# Editing a nanobody against an archaeal TATA-box-binding protein

A lysine stands on one strand of the target's sheet, a positive charge beside a patch of phenylalanine, proline and valine side chains. The target is the TATA-box-binding protein of a Hadesarchaea archaeon, possibly just one domain of it, and the binder is a nanobody of 124 residues. All structures and outcomes here are computed predictions, and none has been measured.

Target sequence: MVVSVTYEGTKFNLEKLATIDGTRYDSENFPGVVYKSELPRAAFLIFSSGKMNCVGVKSIEDAKLAIKRLTRKLRPAW

Starting nanobody: QVQLVESGGGLVQAGGSLKVSCAASGRTSSIYFMAWFRQAPGKEREFVSGIDRDGDTNYADSVKGRFTISRDNTKNTVSLQMDSLKPEDTAVYYCAAYQFRSSGGELSTTPTYWGQGTQVTVSS

This is the structural model for those sequences.
């Protein structure tokens, strides 16, 4: 299951996001930051445009929880 | 088990336009991002443009405003329209796909599949 969220009026600084533990960023090979959530299990694709794709969740409820937890974790580099 | 086949390359004069296309076949349902890379002689392969399943696009700064990526999900085809071409755009253009695999559980930042490439030559 894929759930997408776009934060209107927000652009992510991917270099700053890449300073957060658990992120992976290789701009030569992918234009976004990747983050893996374990509970609930999910992967995130985070683009400078403010778009975030939550991939691999089993339910909408899990996606909401994963997005909430990730948003809190990324806030310092927002 | 995904095959990517590029087409549409050729010779064009500076200022001209060209469209390259990539057809994906095989187990394509888990592909979440498709992209174009290019490699000029003596240079490293570089990201050009990409598109996700929702149709949202990404571009390298060097091609913004000149290149347009699009996707036809019914044909599993991704195309790159290249306008206002410059000699610096001369390269082999490669189609790439990124696949999420539930076994292993990790989303890679590198492409899973590559095409064979198509030559684009821009003469001055």
């Amino acid at each position: 299951m894929v759930v997408s969220v776009t934060y209107e009026g927000t652009k992510f600084n991917l270099e700053k996001l890449a300073t957060i533990d658990g992120t992976r960023y290789d701009s030569e090979n992918f234009p976004g930051v990747v983050y893996k959530s374990e509970l609930p299990r999910a992967a995130f694709l985070i683009f400078s445009s403010g778009k975030m794709n939550c991939v691999g969740v089993k339910s909408i409820e899990d996606a909401k929880l994963a997005i909430k937890r990730l948003t809190r974790k990324l806030r310092p580099a927002w | 088990q995904v095959q990517l086949v590029e087409s549409g390359g050729g010779l064009v004069q500076a200022g001209g336009s060209l469209k390259v296309s990539c057809a994906a076949s095989g187990r394509t349902s888990s592909i979440y991002f498709m992209a174009w890379f290019r490699q000029a002689p003596g240079k490293e392969r570089e990201f050009v443009s990409g598109i996700d399943r929702d149709g949202d696009t990404n571009y390298a700064d060097s091609v913004k405003g000149r290149f347009t990526i699009s996707r036809d999900n019914t044909k599993n085809t991704v195309s790159l329209q290249m306008d206002s071409l410059k000699p610096e755009d001369t390269a082999v253009y490669y189609c790439a796909a990124y696949q999420f695999r539930s076994s292993g559980g990790e989303l890679s930042t590198t492409p899973t599949y590559w095409g064979q490439g198509t030559q684009v030559t821009v003469s001055s």

Residues are numbered sequentially along each chain, without an antibody numbering scheme. The lysine is target K51. Every edit is in one of the nanobody's three binding loops, CDR1, CDR2 and CDR3. Each mutant is built on the current lead and compared with it, beginning with the starting nanobody.

## D52->Q/N58->W

Problem: In CDR2, D52 forms a salt bridge with target K51 and a hydrogen bond with target N53, while N58 rests against target P31 and F47. What does D52->Q/N58->W do?

Solution: The modelled interaction gets weaker, and the lead is unchanged. The mutant has no reliable placement on the target. Glutamine cannot keep the salt bridge and tryptophan may be too bulky, so either edit could be responsible.

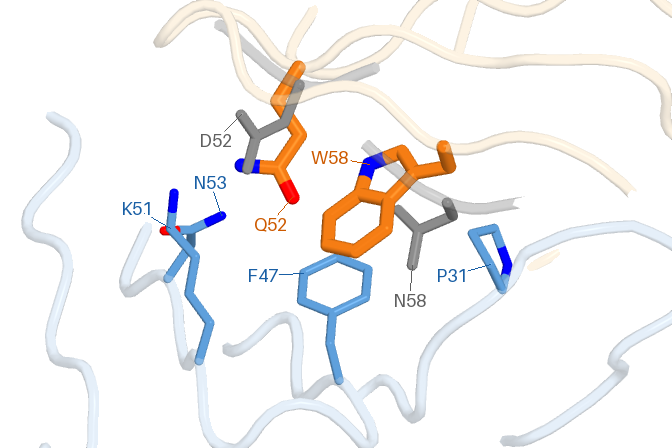
D52->Q/N58->W near target P31, F47, K51 and N53, with old side chains in gray, new ones in orange and target residues in blue. Dashes in these pictures mark polar contacts in a single prediction; the discussion ignores those that don't recur across predictions.

## Y32->R/D52->S/P111->D

Problem: Y32 in CDR1 lies against target V2 and V55, D52 pairs with target K51, and P111 in CDR3 grazes target N29. How does Y32->R/D52->S/P111->D fare?

Solution: The predicted effect is strongly negative. With no trustworthy complex to inspect, the likely costs are a charge placed beside two valines and, again, a lost salt bridge.

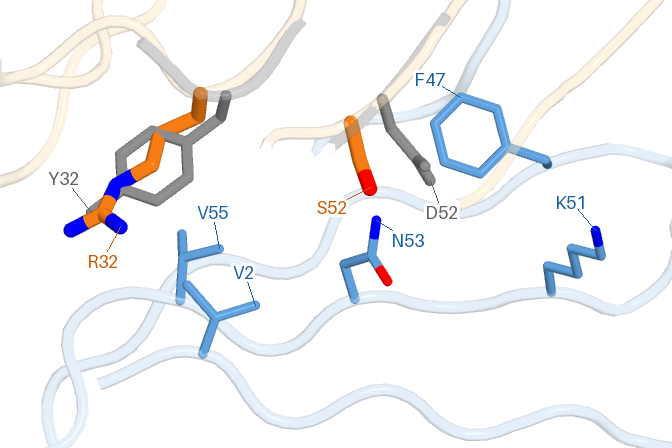
Y32->R/D52->S with target V2, F47, K51, N53 and V55.

## D56->R/Y98->S/L107->A

Problem: D56 in CDR2 also forms a salt bridge with target K51. In CDR3, Y98 hydrogen-bonds to the backbone of target N29 and leans on target F30, while L107 meets target V34 and L45. What follows from D56->R/Y98->S/L107->A?

Solution: The modelled interaction gets much weaker, and the binding mode is uncertain. Arginine may repel the lysine, and serine is probably too short to do the tyrosine's work.

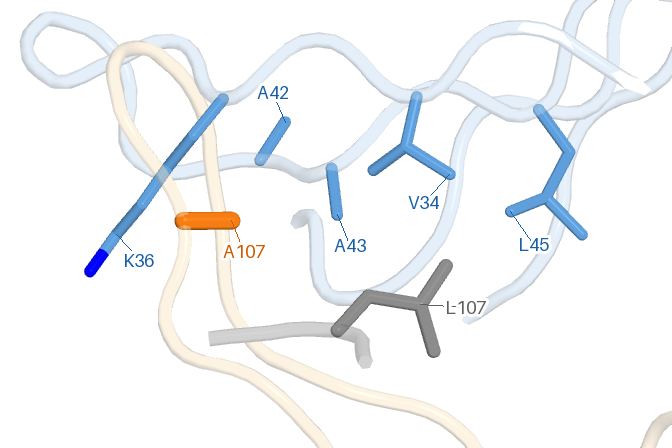
L107->A overlaid on the lead's pose, with target V34, K36, A42, A43 and L45.

## F33->N/D54->G

Problem: F33 in CDR1 nestles among target F30, P31 and F47. D54 in CDR2 hydrogen-bonds to target S4 and pairs with target K51. What is the effect of F33->N/D54->G?

Solution: It is predicted to be strongly negative, and no dependable pose emerges. Asparagine offers little to a cluster of rings, and glycine removes the carboxylate, so two parts of the interface plausibly suffer together.

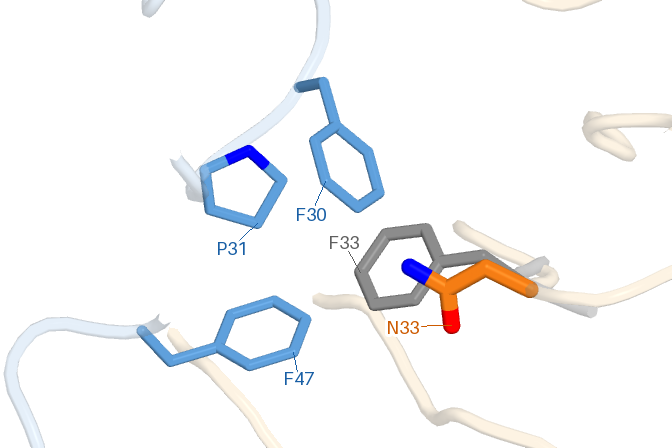
F33->N beside target F30, P31 and F47.

## Y32->N/Y98->M/S102->D

Problem: Y32 covers target V2 and V55, Y98 engages target N29 and F30, and the backbone of S102 in CDR3 hydrogen-bonds to target R41. Where does Y32->N/Y98->M/S102->D leave the design?

Solution: The modelled interaction is far weaker, with the nanobody's position unresolved. Methionine has neither the ring nor the hydroxyl of Y98, a possible cause that cannot be separated from the other edits.

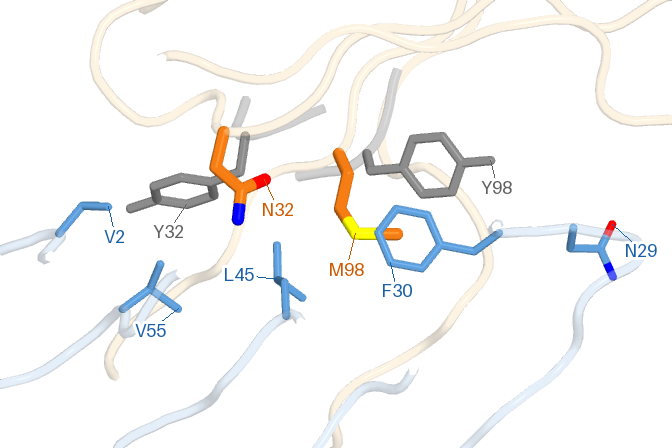
Y32->N/Y98->M with target V2, N29, F30, L45 and V55.

## F33->G/N58->F/F100->L

Problem: F33 and N58 both contact target P31 and F47, and F100 in CDR3 sits against target A43 and V55. What comes of F33->G/N58->F/F100->L?

Solution: The predicted effect is negative, and the complex is too uncertain to read. Glycine presumably leaves a gap at position 33 that a new ring at 58 does not make up for. Leucine also offers less surface than F100.

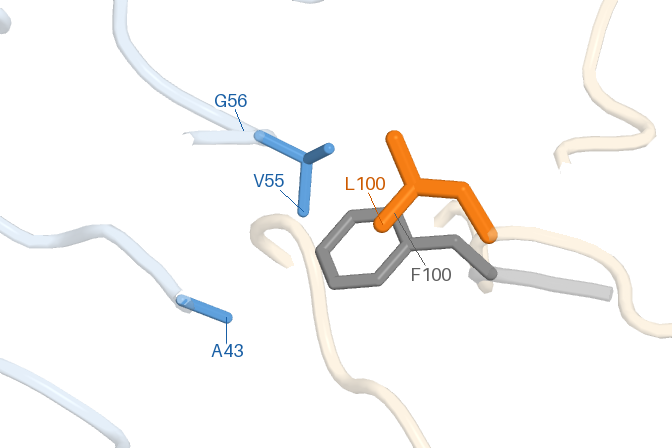
F100->L near target A43, V55 and G56.

## F33->W/L107->G/T110->G

Problem: F33 contacts target F30, P31 and F47. In CDR3, L107 meets target V34 and L45, and T110 rests on target N29. How does F33->W/L107->G/T110->G compare?

Solution: The modelled interaction is about the same, so the lead stays. W33 keeps target F30 and P31 but loses target F47. G107 only skims target R24 and K36, and G110 skims target N29. The trimmed side chains may matter little here, or the larger ring may offset their loss.

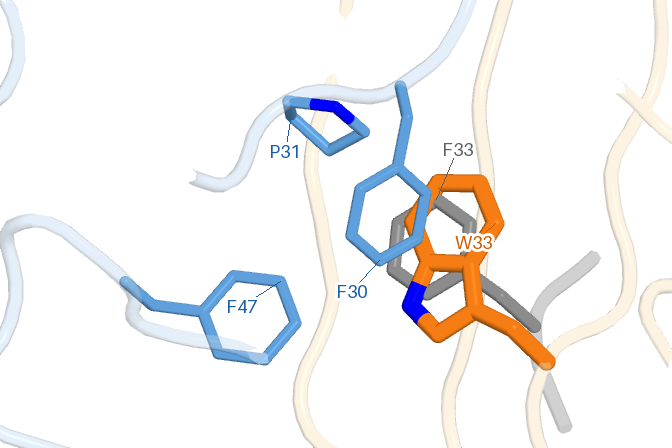
F33->W with target F30, P31 and F47.

## D56->Y/S108->Q

Problem: D56 lies along target K51 and pairs with its charge, while S108 in CDR3 has no lasting contact with the target. What happens with D56->Y/S108->Q?

Solution: The modelled interaction gets much stronger, and this mutant becomes the current lead. Y56 lies against target F47, S49 and K51 and hydrogen-bonds to target S49, whereas Q108 merely brushes target V34. The contacts point to the tyrosine, although neither edit is tested alone. Its ring can cover the lysine's hydrocarbon stem while D52 and D54 still answer the charge.

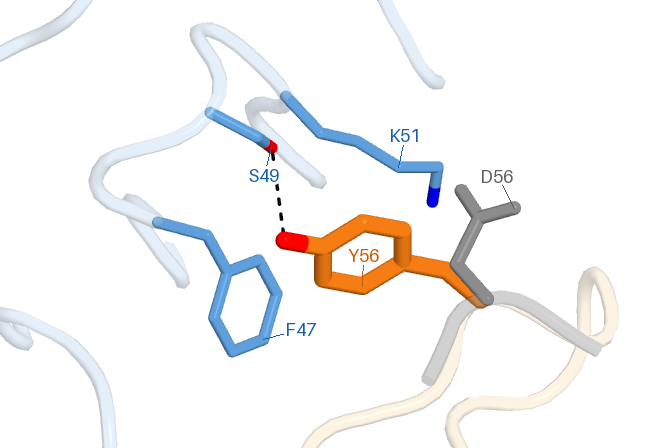
D56->Y beside target F47, S49 and K51.

## F33->L/Y56->F/Y98->E

Problem: F33 sits by target F30, P31 and F47, Y56 hydrogen-bonds to target S49, and Y98 engages target N29 and F30. What does F33->L/Y56->F/Y98->E do to the new lead?

Solution: The predicted effect is strongly negative, and no credible pose is found. Two aromatic rings disappear, along with the hydroxyl at position 56. Any of these losses could contribute.

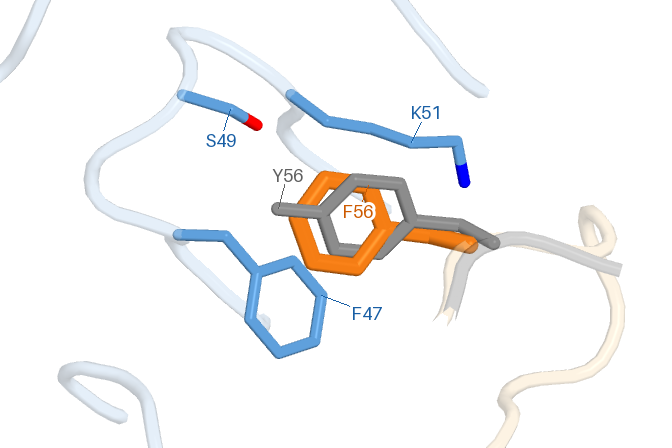
Y56->F overlaid on the lead's pose, with target F47, S49 and K51.

## D52->G/L107->I

Problem: D52 binds target K51 and N53. In this lead, L107 reaches target T23, R24, V34, Y35 and K36, and its backbone hydrogen-bonds to target R24. How does D52->G/L107->I turn out?

Solution: The modelled interaction becomes much weaker. The nanobody shifts, G52 has no stable contact, I107 only grazes target R24 and V34, and Y56 loses its hydrogen bond to target S49. Since an earlier mutant tolerates even glycine at 107, the missing aspartate is the likelier cause.

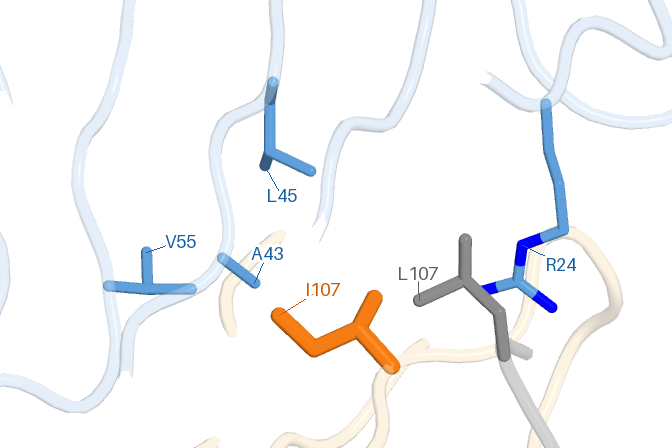
L107->I with target R24, A43, L45 and V55, the old binder overlaid on the new pose.

## Y32->N/L107->F/T110->N

Problem: Y32 covers target V2 and V55, L107 spans the target's surface from T23 and R24 to K36, and T110 touches target N29. What results from Y32->N/L107->F/T110->N?

Solution: The predicted effect is roughly neutral, and the lead is kept. N32 has only slight contact with target L45 and V55. F107 retains the backbone bond to target R24 and lies against target V34, Y35 and K36. New hydrogen bonds may compensate for the lost ring at 32: N110 bonds to target N29, and the backbones of binder S102 and G104 bond to target R41 and K36, respectively.

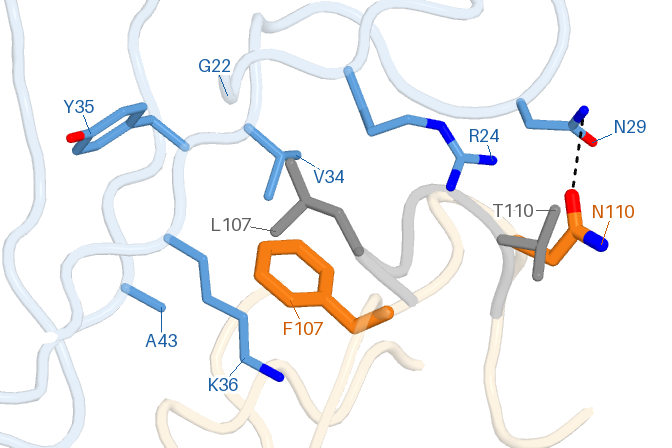
L107->F/T110->N with target G22, R24, N29, V34, Y35, K36 and A43.

## N58->S/F100->L/P111->S

Problem: N58 contacts target P31 and F47, F100 now rests on target F30, V34 and L45, and P111 brushes target N29. What is predicted for N58->S/F100->L/P111->S?

Solution: A large negative effect is predicted, with no reliable arrangement of the two chains. Leucine may fill the hydrophobic patch less well than phenylalanine, and losing the proline may loosen CDR3.

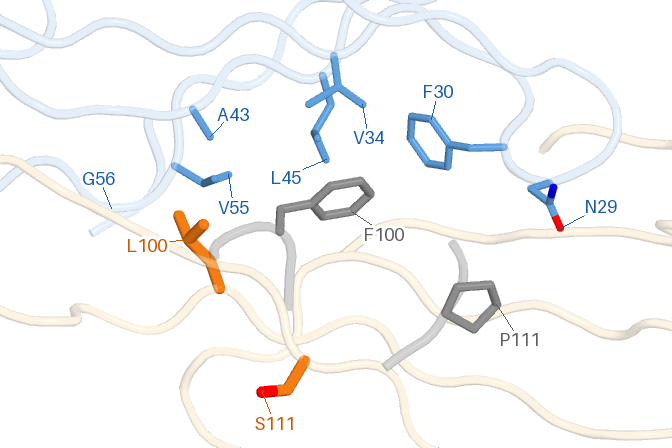
F100->L/P111->S overlaid on the lead's pose, with target N29, F30, V34, A43, L45, V55 and G56.

## F33->Q/D54->E/Y56->L

Problem: F33 meets target F30, P31 and F47, D54 binds target S4 and K51, and Y56 lies over target F47, S49 and K51. How does the design respond to F33->Q/D54->E/Y56->L?

Solution: The modelled interaction gets far weaker, and the pose is doubtful. Glutamate keeps the charge but may overreach. Removing both rings is at least as plausible an explanation.

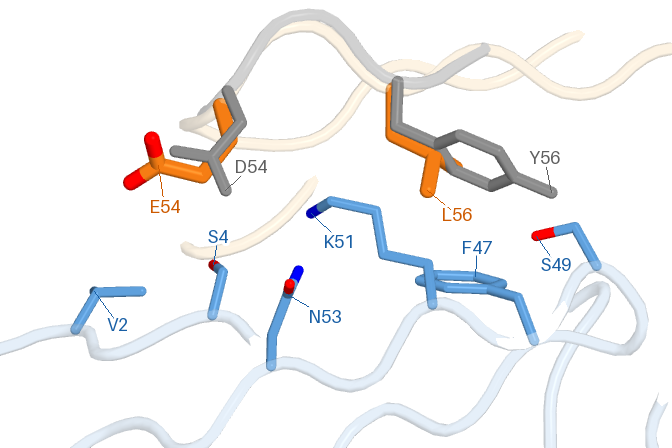
D54->E/Y56->L overlaid on the lead's pose, with target V2, S4, F47, S49, K51 and N53.

## F33->Y/N58->H/T110->L

Problem: F33 and N58 share target P31 and F47, with F33 also touching target F30. T110 rests on target N29. What does F33->Y/N58->H/T110->L bring?

Solution: The predicted effect is positive, and this mutant takes over as the current lead. Y33, H58 and L110 meet the same target residues as their predecessors, so the contacts alone do not explain the gain. Slightly larger side chains may fit those surfaces more closely.

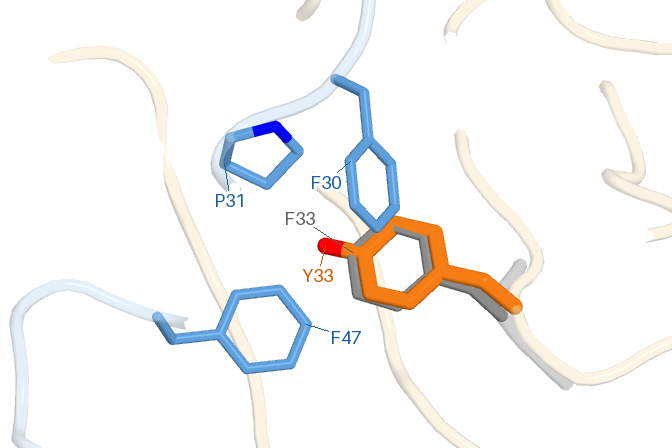
F33->Y among target F30, P31 and F47.

## S102->G/L107->F/T109->V

Problem: In CDR3, S102 leans on target R41, L107 contacts target R24, V34, Y35 and K36, and T109 touches target R24 and V34. What changes with S102->G/L107->F/T109->V?

Solution: The modelled interaction gets weaker. G102 makes a backbone hydrogen bond to target R41 and V109 adds target D26, but F107 keeps only target V34 and K36, losing the backbone bond to target R24. Elsewhere, Y32 trades target V2 for L45, Y33 loses target F47, and F100 trades target F30 for A42. Binder R53 gains target V2. F107 is tolerated in an earlier mutant, so the cost may come from this wider rearrangement.

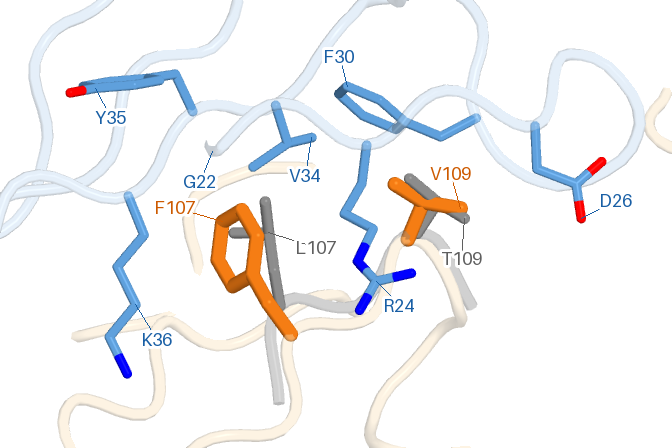
L107->F/T109->V with target G22, R24, D26, F30, V34, Y35 and K36.

## Y98->S/S103->Q

Problem: Y98 hydrogen-bonds to the backbone of target N29 and leans on target F30, while S103 in CDR3 lightly touches target K36 and R41. What is the outcome of Y98->S/S103->Q?

Solution: The predicted effect is strongly negative, and the nanobody cannot be placed with confidence. Because S103 contributes so little contact, suspicion falls on position 98. Serine has a hydroxyl but lacks the ring that carries it to the target.

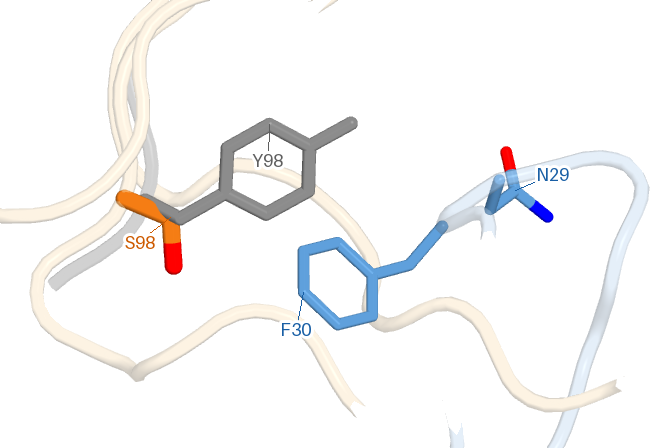
Y98->S overlaid on the lead's pose, with target N29 and F30.

## Y98->W/F100->V/T109->S

Problem: Y98 engages target N29 and F30, F100 covers target F30, V34 and L45, and T109 meets target R24 and V34. How does Y98->W/F100->V/T109->S do?

Solution: The modelled interaction is much weaker, and no convincing complex forms. Tryptophan is aromatic but probably cannot reproduce the tyrosine's hydrogen bond, while valine and serine both remove nonpolar surface.

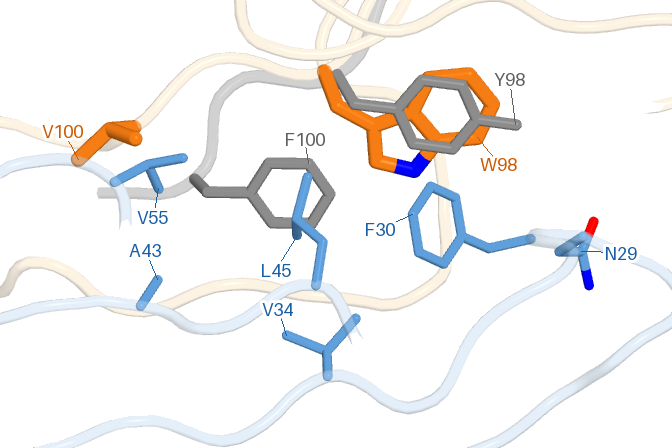
Y98->W/F100->V overlaid on the lead's pose, with target N29, F30, V34, A43, L45 and V55.

## F100->H/E106->D

Problem: F100 sits on target F30, V34 and L45, and E106 in CDR3 makes no consistent contact with the target. What follows from F100->H/E106->D?

Solution: The predicted effect is negative and large. D106 gains a salt bridge with target K36, but H100 moves to target V55 and G56. Y32 exchanges target V2 for L45, Y33 loses target F47, and S102 loses target R41. The more polar ring seems a poor match for the hydrophobic patch, and the new charge pair does not rescue the mutant.

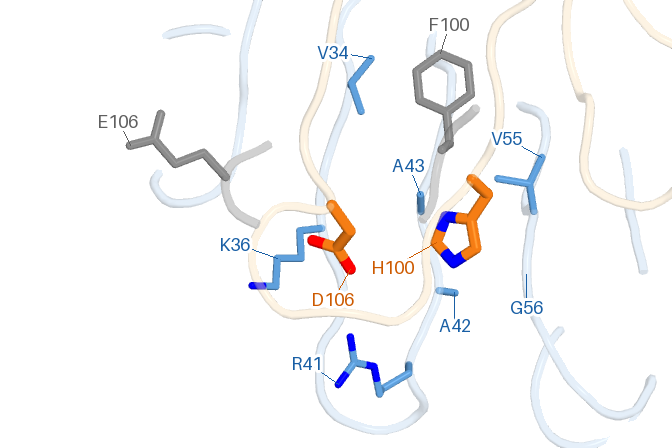
F100->H/E106->D with target V34, K36, R41, A42, A43, V55 and G56.

## Y56->W/Q108->K/L110->V

Problem: Y56 hydrogen-bonds to target S49 and lies along target K51, Q108 skims target R24 and V34, and L110 rests on target N29. What does Y56->W/Q108->K/L110->V do?

Solution: The modelled interaction gets far weaker, leaving the pose uncertain. Tryptophan lacks the hydroxyl that suits target S49, and the new lysine may be repelled by target R24.

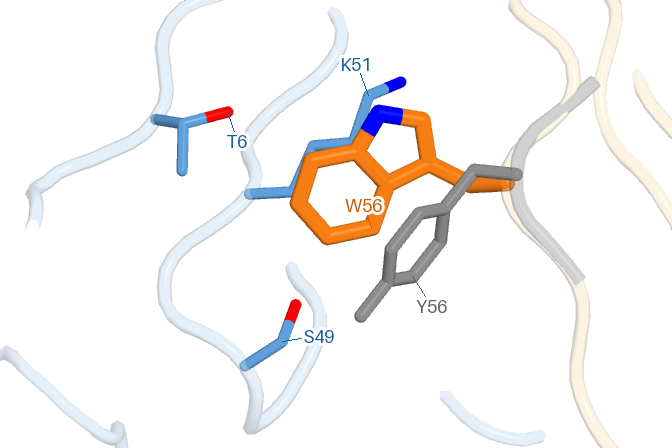
Y56->W overlaid on the lead's pose, with target T6, S49 and K51.

## The resulting design

The best design overall is the current lead, which carries F33->Y/D56->Y/N58->H/S108->Q/T110->L. Its modelled interaction is much stronger than that of the starting nanobody, and its interface is predicted with confidence.

Final sequence: QVQLVESGGGLVQAGGSLKVSCAASGRTSSIYYMAWFRQAPGKEREFVSGIDRDGYTHYADSVKGRFTISRDNTKNTVSLQMDSLKPEDTAVYYCAAYQFRSSGGELQTLPTYWGQGTQVTVSS

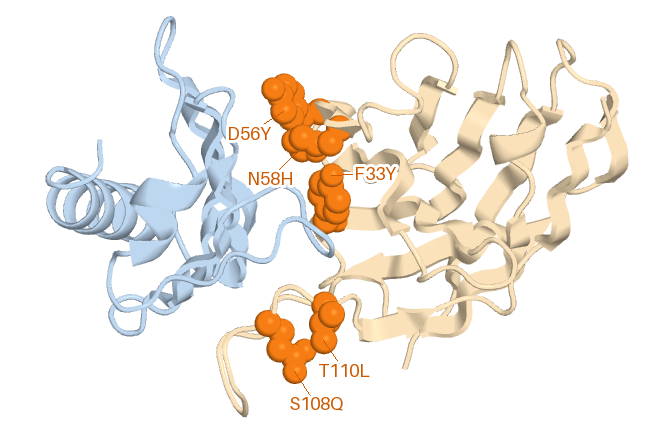
The whole final complex, with the target in pale blue, the binder in pale orange and the side chains that differ from the start as orange spheres.

## What the predictions favor

Every mutant combines edits, so the preferences of single positions are inferences.

Around target K51, the predictions favor aspartates at binder positions 52 and 54 and a tyrosine at 56. The aspartates pair with the charge and hydrogen-bond to target N53 and S4, while the tyrosine covers the lysine's stem and bonds to target S49. Mutants with phenylalanine, leucine, tryptophan or arginine at 56 all have much weaker modelled interactions.

The target's hydrophobic surface calls for rings. Binder position 33 suits tyrosine, phenylalanine or tryptophan against target F30 and P31, and the final design has histidine beside it at 58. The predictions also favor keeping Y98, which joins a contact with target F30 to a hydrogen bond with the backbone of target N29, and F100, which covers target F30, V34 and L45.

Binder positions 32, 107 and 110 appear more forgiving in some combinations, though the final design uses Y32 on target V2 and V55, L107 near target R24 and V34, and L110 on target N29. The edits to avoid, by these predictions, are those that remove or lengthen the two aspartates, take the ring from 33, or replace Y56, Y98 or F100.